# Nanobody mutations at the YhjD interface

A lysine on a helix of YhjD, a protein from Bacilli, stood out in the starting complex: it formed salt bridges with the nanobody's CDR1 and CDR2 loops and hydrogen-bonded to its backbone. All structures and binding effects were computed, and none was tested experimentally.

Target sequence: MPLIKQEEIIHFENMIYLPMVLIVLERDRALIEKTPFKLKRPYLELVEEAVKRVERELKETKAHMRKHHMKCLRGAGDDTFTEYIFYHGGYEDHRRYLNLRLRNRVEELIRAYFALATVQL

Starting nanobody: EVQLLESGGGEVQPGGSLRLSCAASGFTIEYYAVSWYRQAPGKQREWVSTIDPYDFKLYAESVKGRFTISRDNAKNTLYLQMSSLRAEDTAVYYCAKLDAFFGGSATDISNVAYWGQGTLVTVKP

This is the structural model for those sequences.
Amino acid sequence: MPLIKQEEIIHFENMIYLPMVLIVLERDRALIEKTPFKLKRPYLELVEEAVKRVERELKETKAHMRKHHMKCLRGAGDDTFTEYIFYHGGYEDHRRYLNLRLRNRVEELIRAYFALATVQL
Amino acid sequence: EVQLLESGGGEVQPGGSLRLSCAASGFTIEYYAVSWYRQAPGKQREWVSTIDPYDFKLYAESVKGRFTISRDNAKNTLYLQMSSLRAEDTAVYYCAKLDAFFGGSATDISNVAYWGQGTLVTVKP
């Protein structure tokens, strides 16, 4: 199989991670809403700004992938592994990820998106 | 606040067609797994179809070839086009936003984060 070029890997990675980041942020937003914080608004605004930025990057990634005939499928998964299938240049590239490593990467990304959201606010 | 509002249910003859709509607010439908479920009288709620953030469509075996899930991202609306309807399709149909972490299945309803109120589809005998 030909290797995926580095500049194209980022788009496949965005399709793997950014939907997961959105799920985590939405769940955390709901928990913040339910929890008796003294002042909730700054935390909610940070999460909401991070969501907007993630959605913007997803839009750009989906547009790029459509233009270049690239696709990412989420395949089989269980409690330990999730499979992803990358379509590019007429080839299929099957990759299995440990769910723990996916979780750790999502955490790193949330930290990064919060840093970006703070600059925007 | 997340809201899901179904419409388009009604009465139809066997072999007929209906299109269900689900207007979503409070989130951008394109970036989440969203699904249709149904509950026939006296039965458990069952999964019908999902469209996910990867734009892939999945169907329960009982509806494959007859139902089509789609969405209009500009209108933030999910659809279910139902054709070749049978008496067994009579149910309340629910729109749902999934909250499945890593490896979660749409057939496990504990992965549903938000439900709509439902719309009734009746296929006459």

Residues belong to the nanobody unless attributed to the target.

## Tyrosine 31 to phenylalanine, tyrosine 32 to histidine

The Phe31/His32 mutant was predicted to bind far better than the start and became the current lead. In CDR1, Phe31 retained contact with target Leu22, Glu55 and Leu58 and added Lys59 and Lys62, while position 32 stayed against target Leu22. Losing the hydroxyl may have seated ring 31 better, but neither mutation was tested alone.

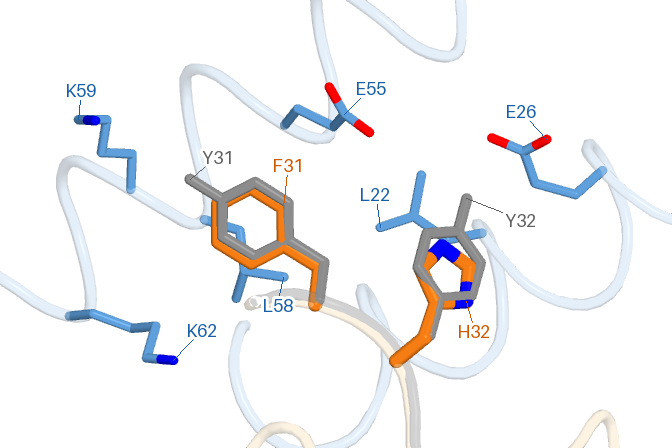
Tyrosine 31 to phenylalanine and tyrosine 32 to histidine (old side chains gray, new orange), with target Leu22, Glu55 and Leu58 in blue. Here and below, any dashes link polar atoms that lie close in one sampled model; the text counts only contacts that most of the models share.

## Aspartate 55 to glutamine, phenylalanine 101 to proline

With Gln55 and Pro101, modelled binding was disfavoured relative to the current lead. CDR2 lost its salt bridge to target Lys62. In CDR3, proline still touched target Met20, Ile23 and Val24 but missed Val106. Either loss could have contributed.

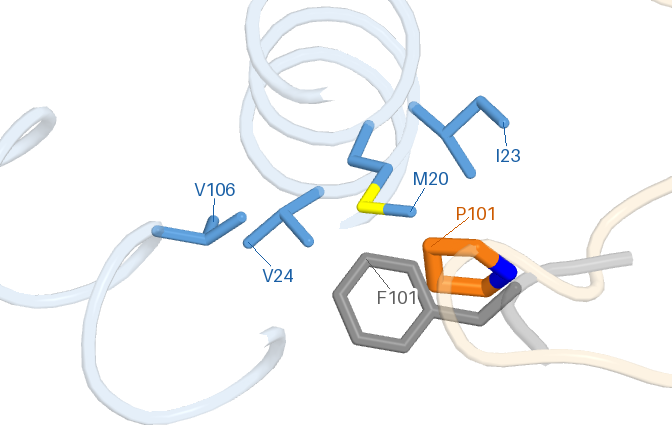
Phenylalanine 101 to proline, with target Met20, Ile23, Val24 and Val106.

## Tyrosine 54 to phenylalanine, glycine 104 to glutamine

Predicted affinity with Phe54 and Gln104 was essentially unchanged. Removing the CDR2 hydroxyl eliminated a hydrogen bond to the target's Met15 backbone. A backbone hydrogen bond between Gln104 and target Arg74, and a salt bridge between Lys97 and target Glu26, may have compensated.

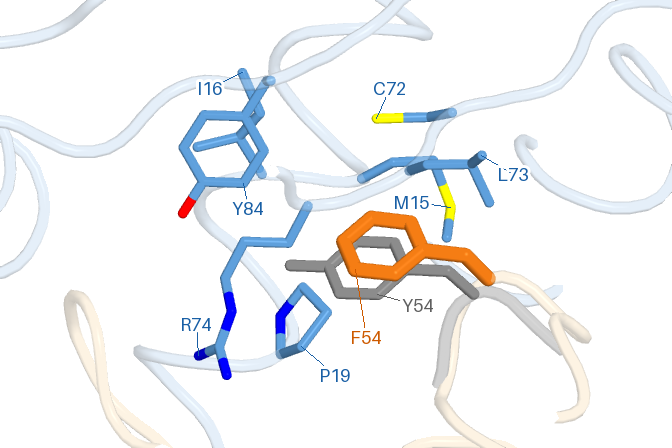
Tyrosine 54 to phenylalanine, with target Met15, Cys72 and Tyr84.

## Phenylalanine 101 to histidine

The His101 mutant underperformed the current lead in computed binding. It exchanged contacts with target Met20, Ile23, Val24 and Val106 for a backbone hydrogen bond with target Arg74, suggesting that the polar imidazole suited this hydrophobic patch poorly.

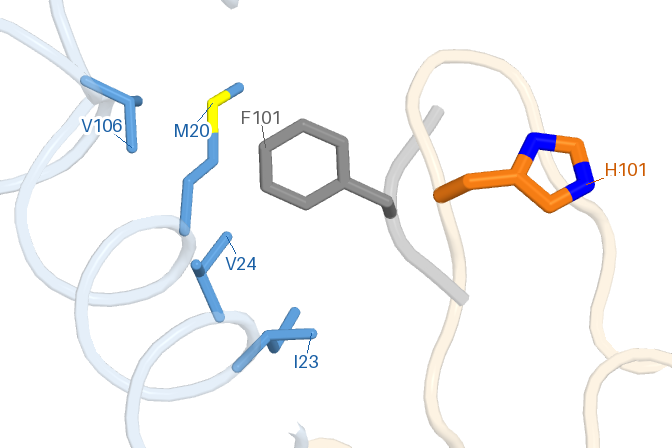
Phenylalanine 101 to histidine, with target Met20, Ile23 and Val24.

## Aspartate 55 to glutamate, aspartate 99 to glutamate

The double glutamate mutant's expected affinity was far lower than the current lead's. Position 55 kept its salt bridge to target Lys62, but Glu99 lay against target Arg27 without the earlier backbone hydrogen bond, and His32 left target Leu22. The longer side chains may have disturbed the fit.

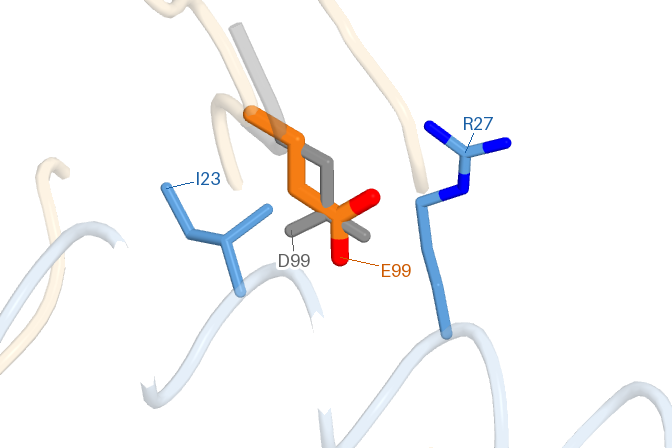
Aspartate 99 to glutamate, with target Ile23 and Arg27.

## Proline 53 to glycine, tyrosine 54 to tryptophan

Against the current lead, Gly53/Trp54 lost on predicted binding. Glycine gave up contact with target Pro19, and tryptophan with target Leu73 and Arg74. Reduced packing and a more flexible CDR2 perhaps outweighed the hydrogen bonds gained elsewhere.

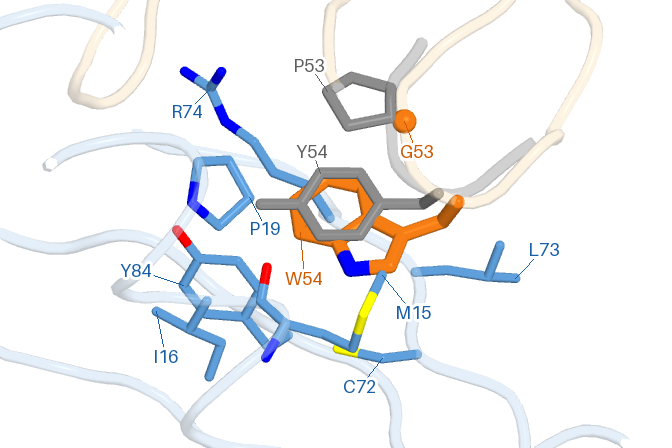
Proline 53 to glycine and tyrosine 54 to tryptophan, with target Met15, Pro19 and Cys72.

## Phenylalanine 56 to aspartate

The Asp56 mutant was predicted to bind better and became the current lead. Both side chains rested against target Leu73, so the contacts did not explain the gain at this CDR2 position.

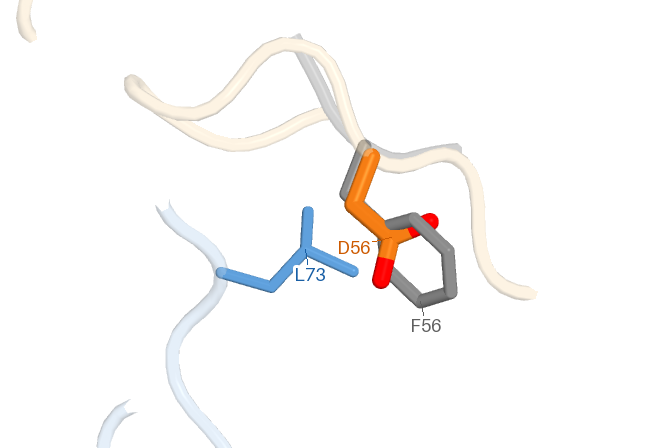
Phenylalanine 56 to aspartate, with target Leu73.

## Proline 53 to alanine, phenylalanine 101 to leucine

With Ala53 and Leu101, modelled binding was largely unaffected, and the current lead stood. Alanine preserved contact with target Pro19, and leucine with target Met20, Ile23 and Val24, so these smaller nonpolar groups apparently sufficed.

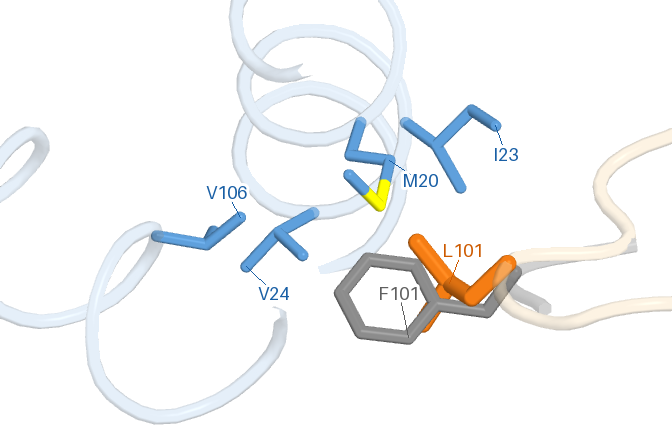
Phenylalanine 101 to leucine, with target Met20, Ile23 and Val24.

## Phenylalanine 31 to aspartate

Predicted affinity with Asp31 was greatly reduced, and the nanobody could not be placed reliably. The ring had covered target Leu22 and Leu58 beside Glu55. A short carboxylate would probably forfeit that packing and repel the glutamate.

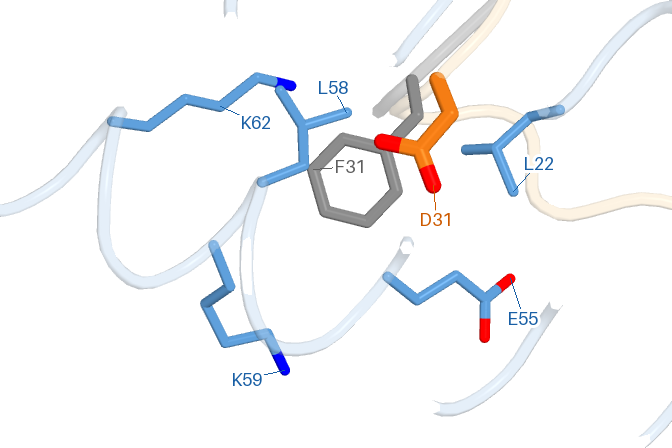
Phenylalanine 31 to aspartate, with target Leu22, Glu55 and Leu58.

## Phenylalanine 27 to leucine, histidine 32 to aspartate

The Leu27/Asp32 mutant fell far short of the current lead in computed binding. Position 27 only grazed target Glu26 in either form. Asp32 lost histidine's contact with target Leu22 and hydrogen bond to target Glu26, and the nanobody shifted, possibly through repulsion between the acids.

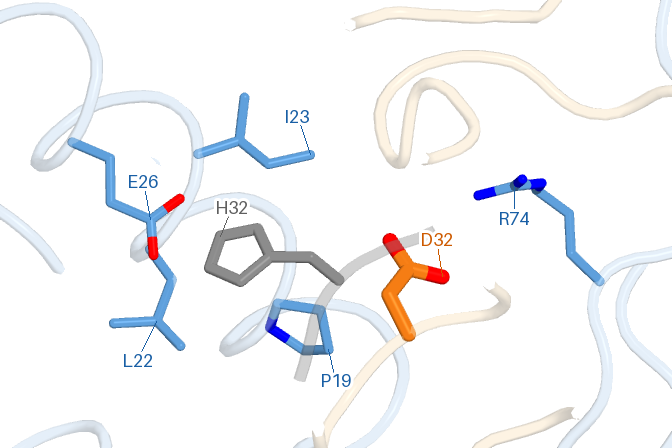
Histidine 32 to aspartate, with target Leu22 and Glu26.

## Leucine 98 to isoleucine, phenylalanine 101 to glycine

The Ile98/Gly101 mutant's expected affinity was higher, making it the current lead. Position 98 had no persistent target contact before or after. Gly101 traded hydrophobic packing for a backbone hydrogen bond with target Arg74, while Lys97 paired with target Glu26 and Phe102 reached target Val106. CDR3 may have settled more favourably, through either mutation or both.

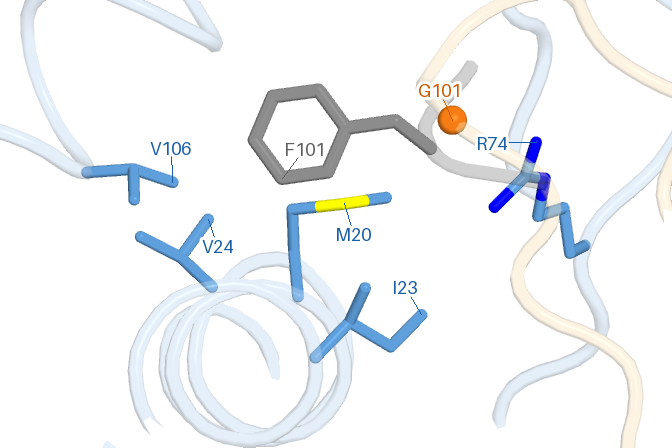
Phenylalanine 101 to glycine, with target Met20, Ile23 and Arg74.

## Glutamate 30 to tryptophan, phenylalanine 31 to tyrosine

Against the current lead, Trp30/Tyr31 lost heavily on predicted binding. Tryptophan removed the salt bridges to target Lys59 and Lys62. Tyrosine hydrogen-bonded to target Glu55 but left Leu58 and both lysines. The new contacts apparently could not replace the charge pairing and ring fit.

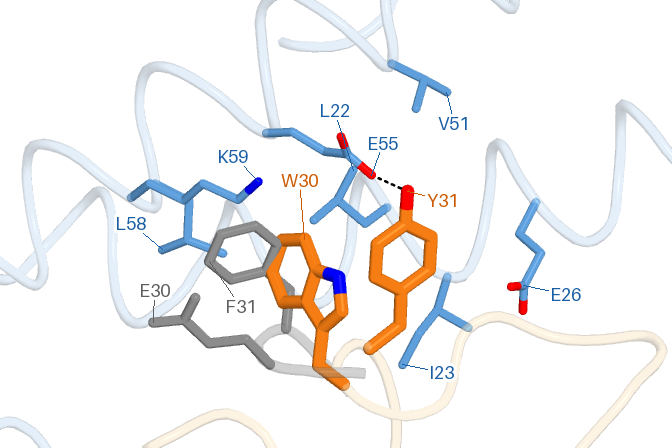
Glutamate 30 to tryptophan and phenylalanine 31 to tyrosine, with target Leu22, Glu55 and Lys59.

## Glutamate 30 to arginine, phenylalanine 31 to aspartate

The Arg30/Asp31 mutant was predicted to bind far worse, and no dependable complex emerged. Arginine may have been repelled by the target lysines that had paired with Glu30, although Asp31 alone had already caused a large drop.

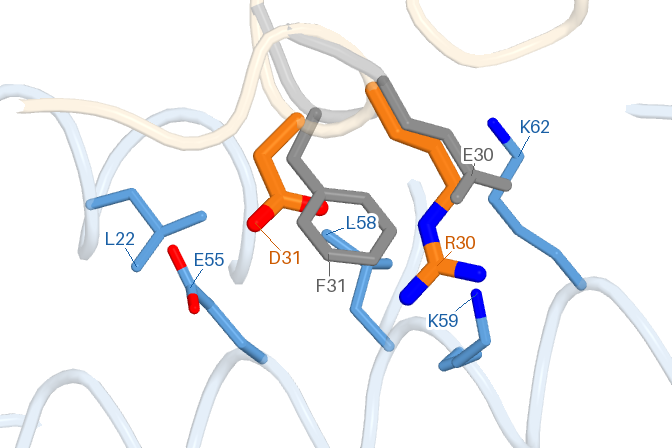
Glutamate 30 to arginine and phenylalanine 31 to aspartate, overlaid on the earlier pose, with target Lys59 and Lys62.

## Glycine 101 to tyrosine

With Tyr101, modelled binding was little affected, and glycine was retained. Tyrosine kept the backbone hydrogen bond with target Arg74 and added contacts with target Met20, Val24 and Arg103, without evident benefit.

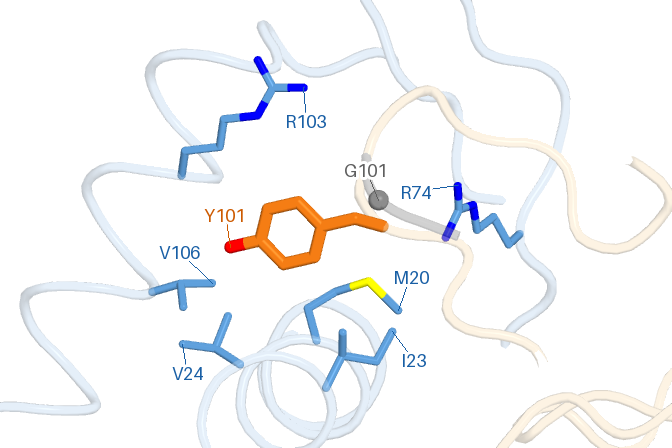
Glycine 101 to tyrosine, with target Met20, Val24 and Arg103.

## Alanine 106 to valine

Predicted affinity with Val106 was about the same, consistent with neither side chain steadily engaging the target from this CDR3 position.

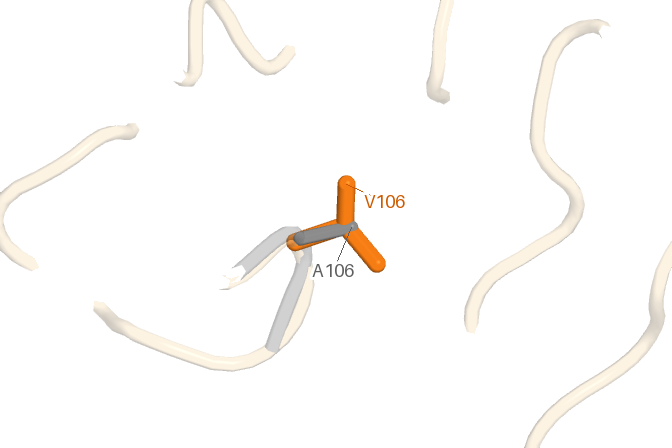
Alanine 106 to valine, with no target residue near enough to draw.

## Threonine 28 to valine, phenylalanine 102 to arginine

The Val28/Arg102 mutant greatly underperformed the current lead in computed binding, and its placement was uncertain. Valine lacked the hydroxyl for threonine's hydrogen bond to target Glu55. Arginine introduced positive charge where phenylalanine had lain among target Met20, Leu102, Arg103 and Val106. Either could have been responsible.

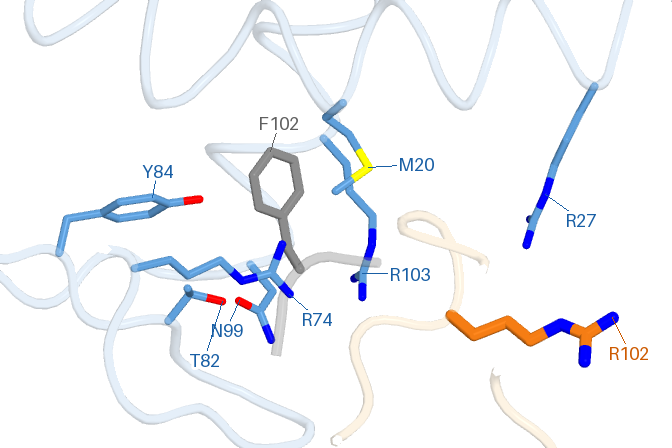
Phenylalanine 102 to arginine, overlaid on the earlier pose, with target Met20, Asn99 and Arg103.

## Phenylalanine 102 to alanine

The Ala102 mutant's expected affinity roughly matched that of the current lead, which was kept. Alanine lost target Met20 and Val106 but still touched Asn99, Leu102 and Arg103, gaining a backbone hydrogen bond with the last. The ring therefore appeared dispensable.

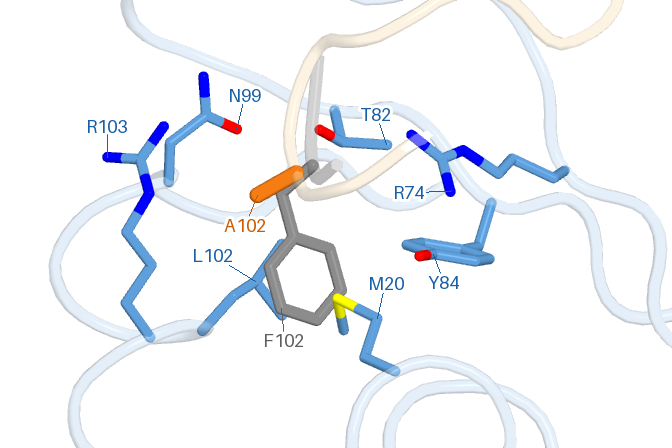
Phenylalanine 102 to alanine, with target Asn99, Leu102 and Arg103.

## Threonine 28 to lysine

Against the current lead, Lys28 lost on predicted binding. A salt bridge replaced the hydrogen bond to target Glu55, but Glu30 lost its bridge to target Lys62, and Ala100 and Gly101 their backbone hydrogen bonds with target Arg74. These losses probably outweighed the new charge pair.

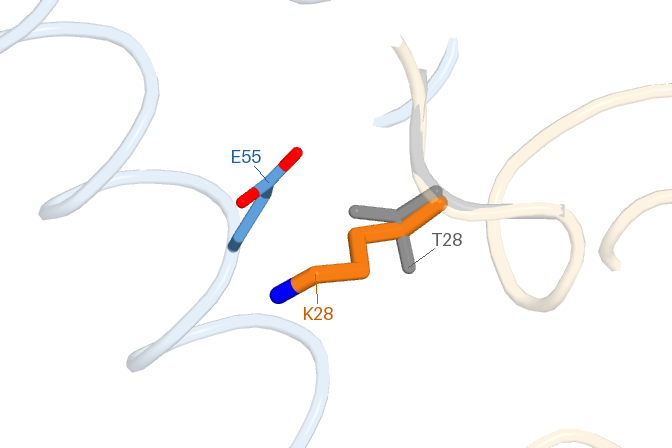
Threonine 28 to lysine, with target Glu55.

## The final design and the preferences of YhjD

The best design carried Phe31, His32, Asp56, Ile98 and Gly101. It was predicted to bind far better than the start, through a confidently modelled interface.

Final nanobody: EVQLLESGGGEVQPGGSLRLSCAASGFTIEFHAVSWYRQAPGKQREWVSTIDPYDDKLYAESVKGRFTISRDNAKNTLYLQMSSLRAEDTAVYYCAKIDAGFGGSATDISNVAYWGQGTLVTVKP

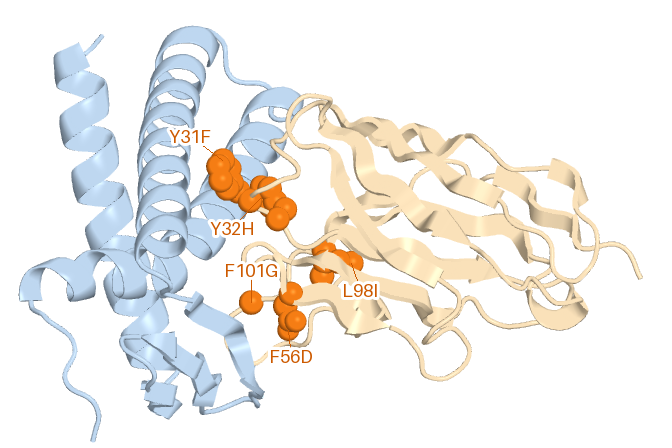
The final complex, with the target pale blue, the nanobody pale orange and the mutated side chains as orange spheres.

The predictions favoured a CDR1 closely matched to the target helices: phenylalanine at 31 against target Leu22 and Leu58, histidine at 32 beside target Glu26, glutamate at 30 facing target Lys59 and Lys62, and threonine at 28 bonding to target Glu55.

In CDR2, they favoured proline or alanine at 53, tyrosine or phenylalanine at 54, and aspartates at 55 and 56, the former pairing with target Lys62. In CDR3, they favoured a loop making backbone hydrogen bonds with target Arg74 and Thr82, with no need for bulk at 101 or 102.

The predictions argued against aspartate at 31, lysine at 28 and histidine at 101. Paired mutations, whose effects were not separated, also cautioned against replacing Glu30, placing an acid at 32, combining Gly53 with Trp54 or Gln55 with Pro101, lengthening the acids at 55 and 99, and putting arginine at 102.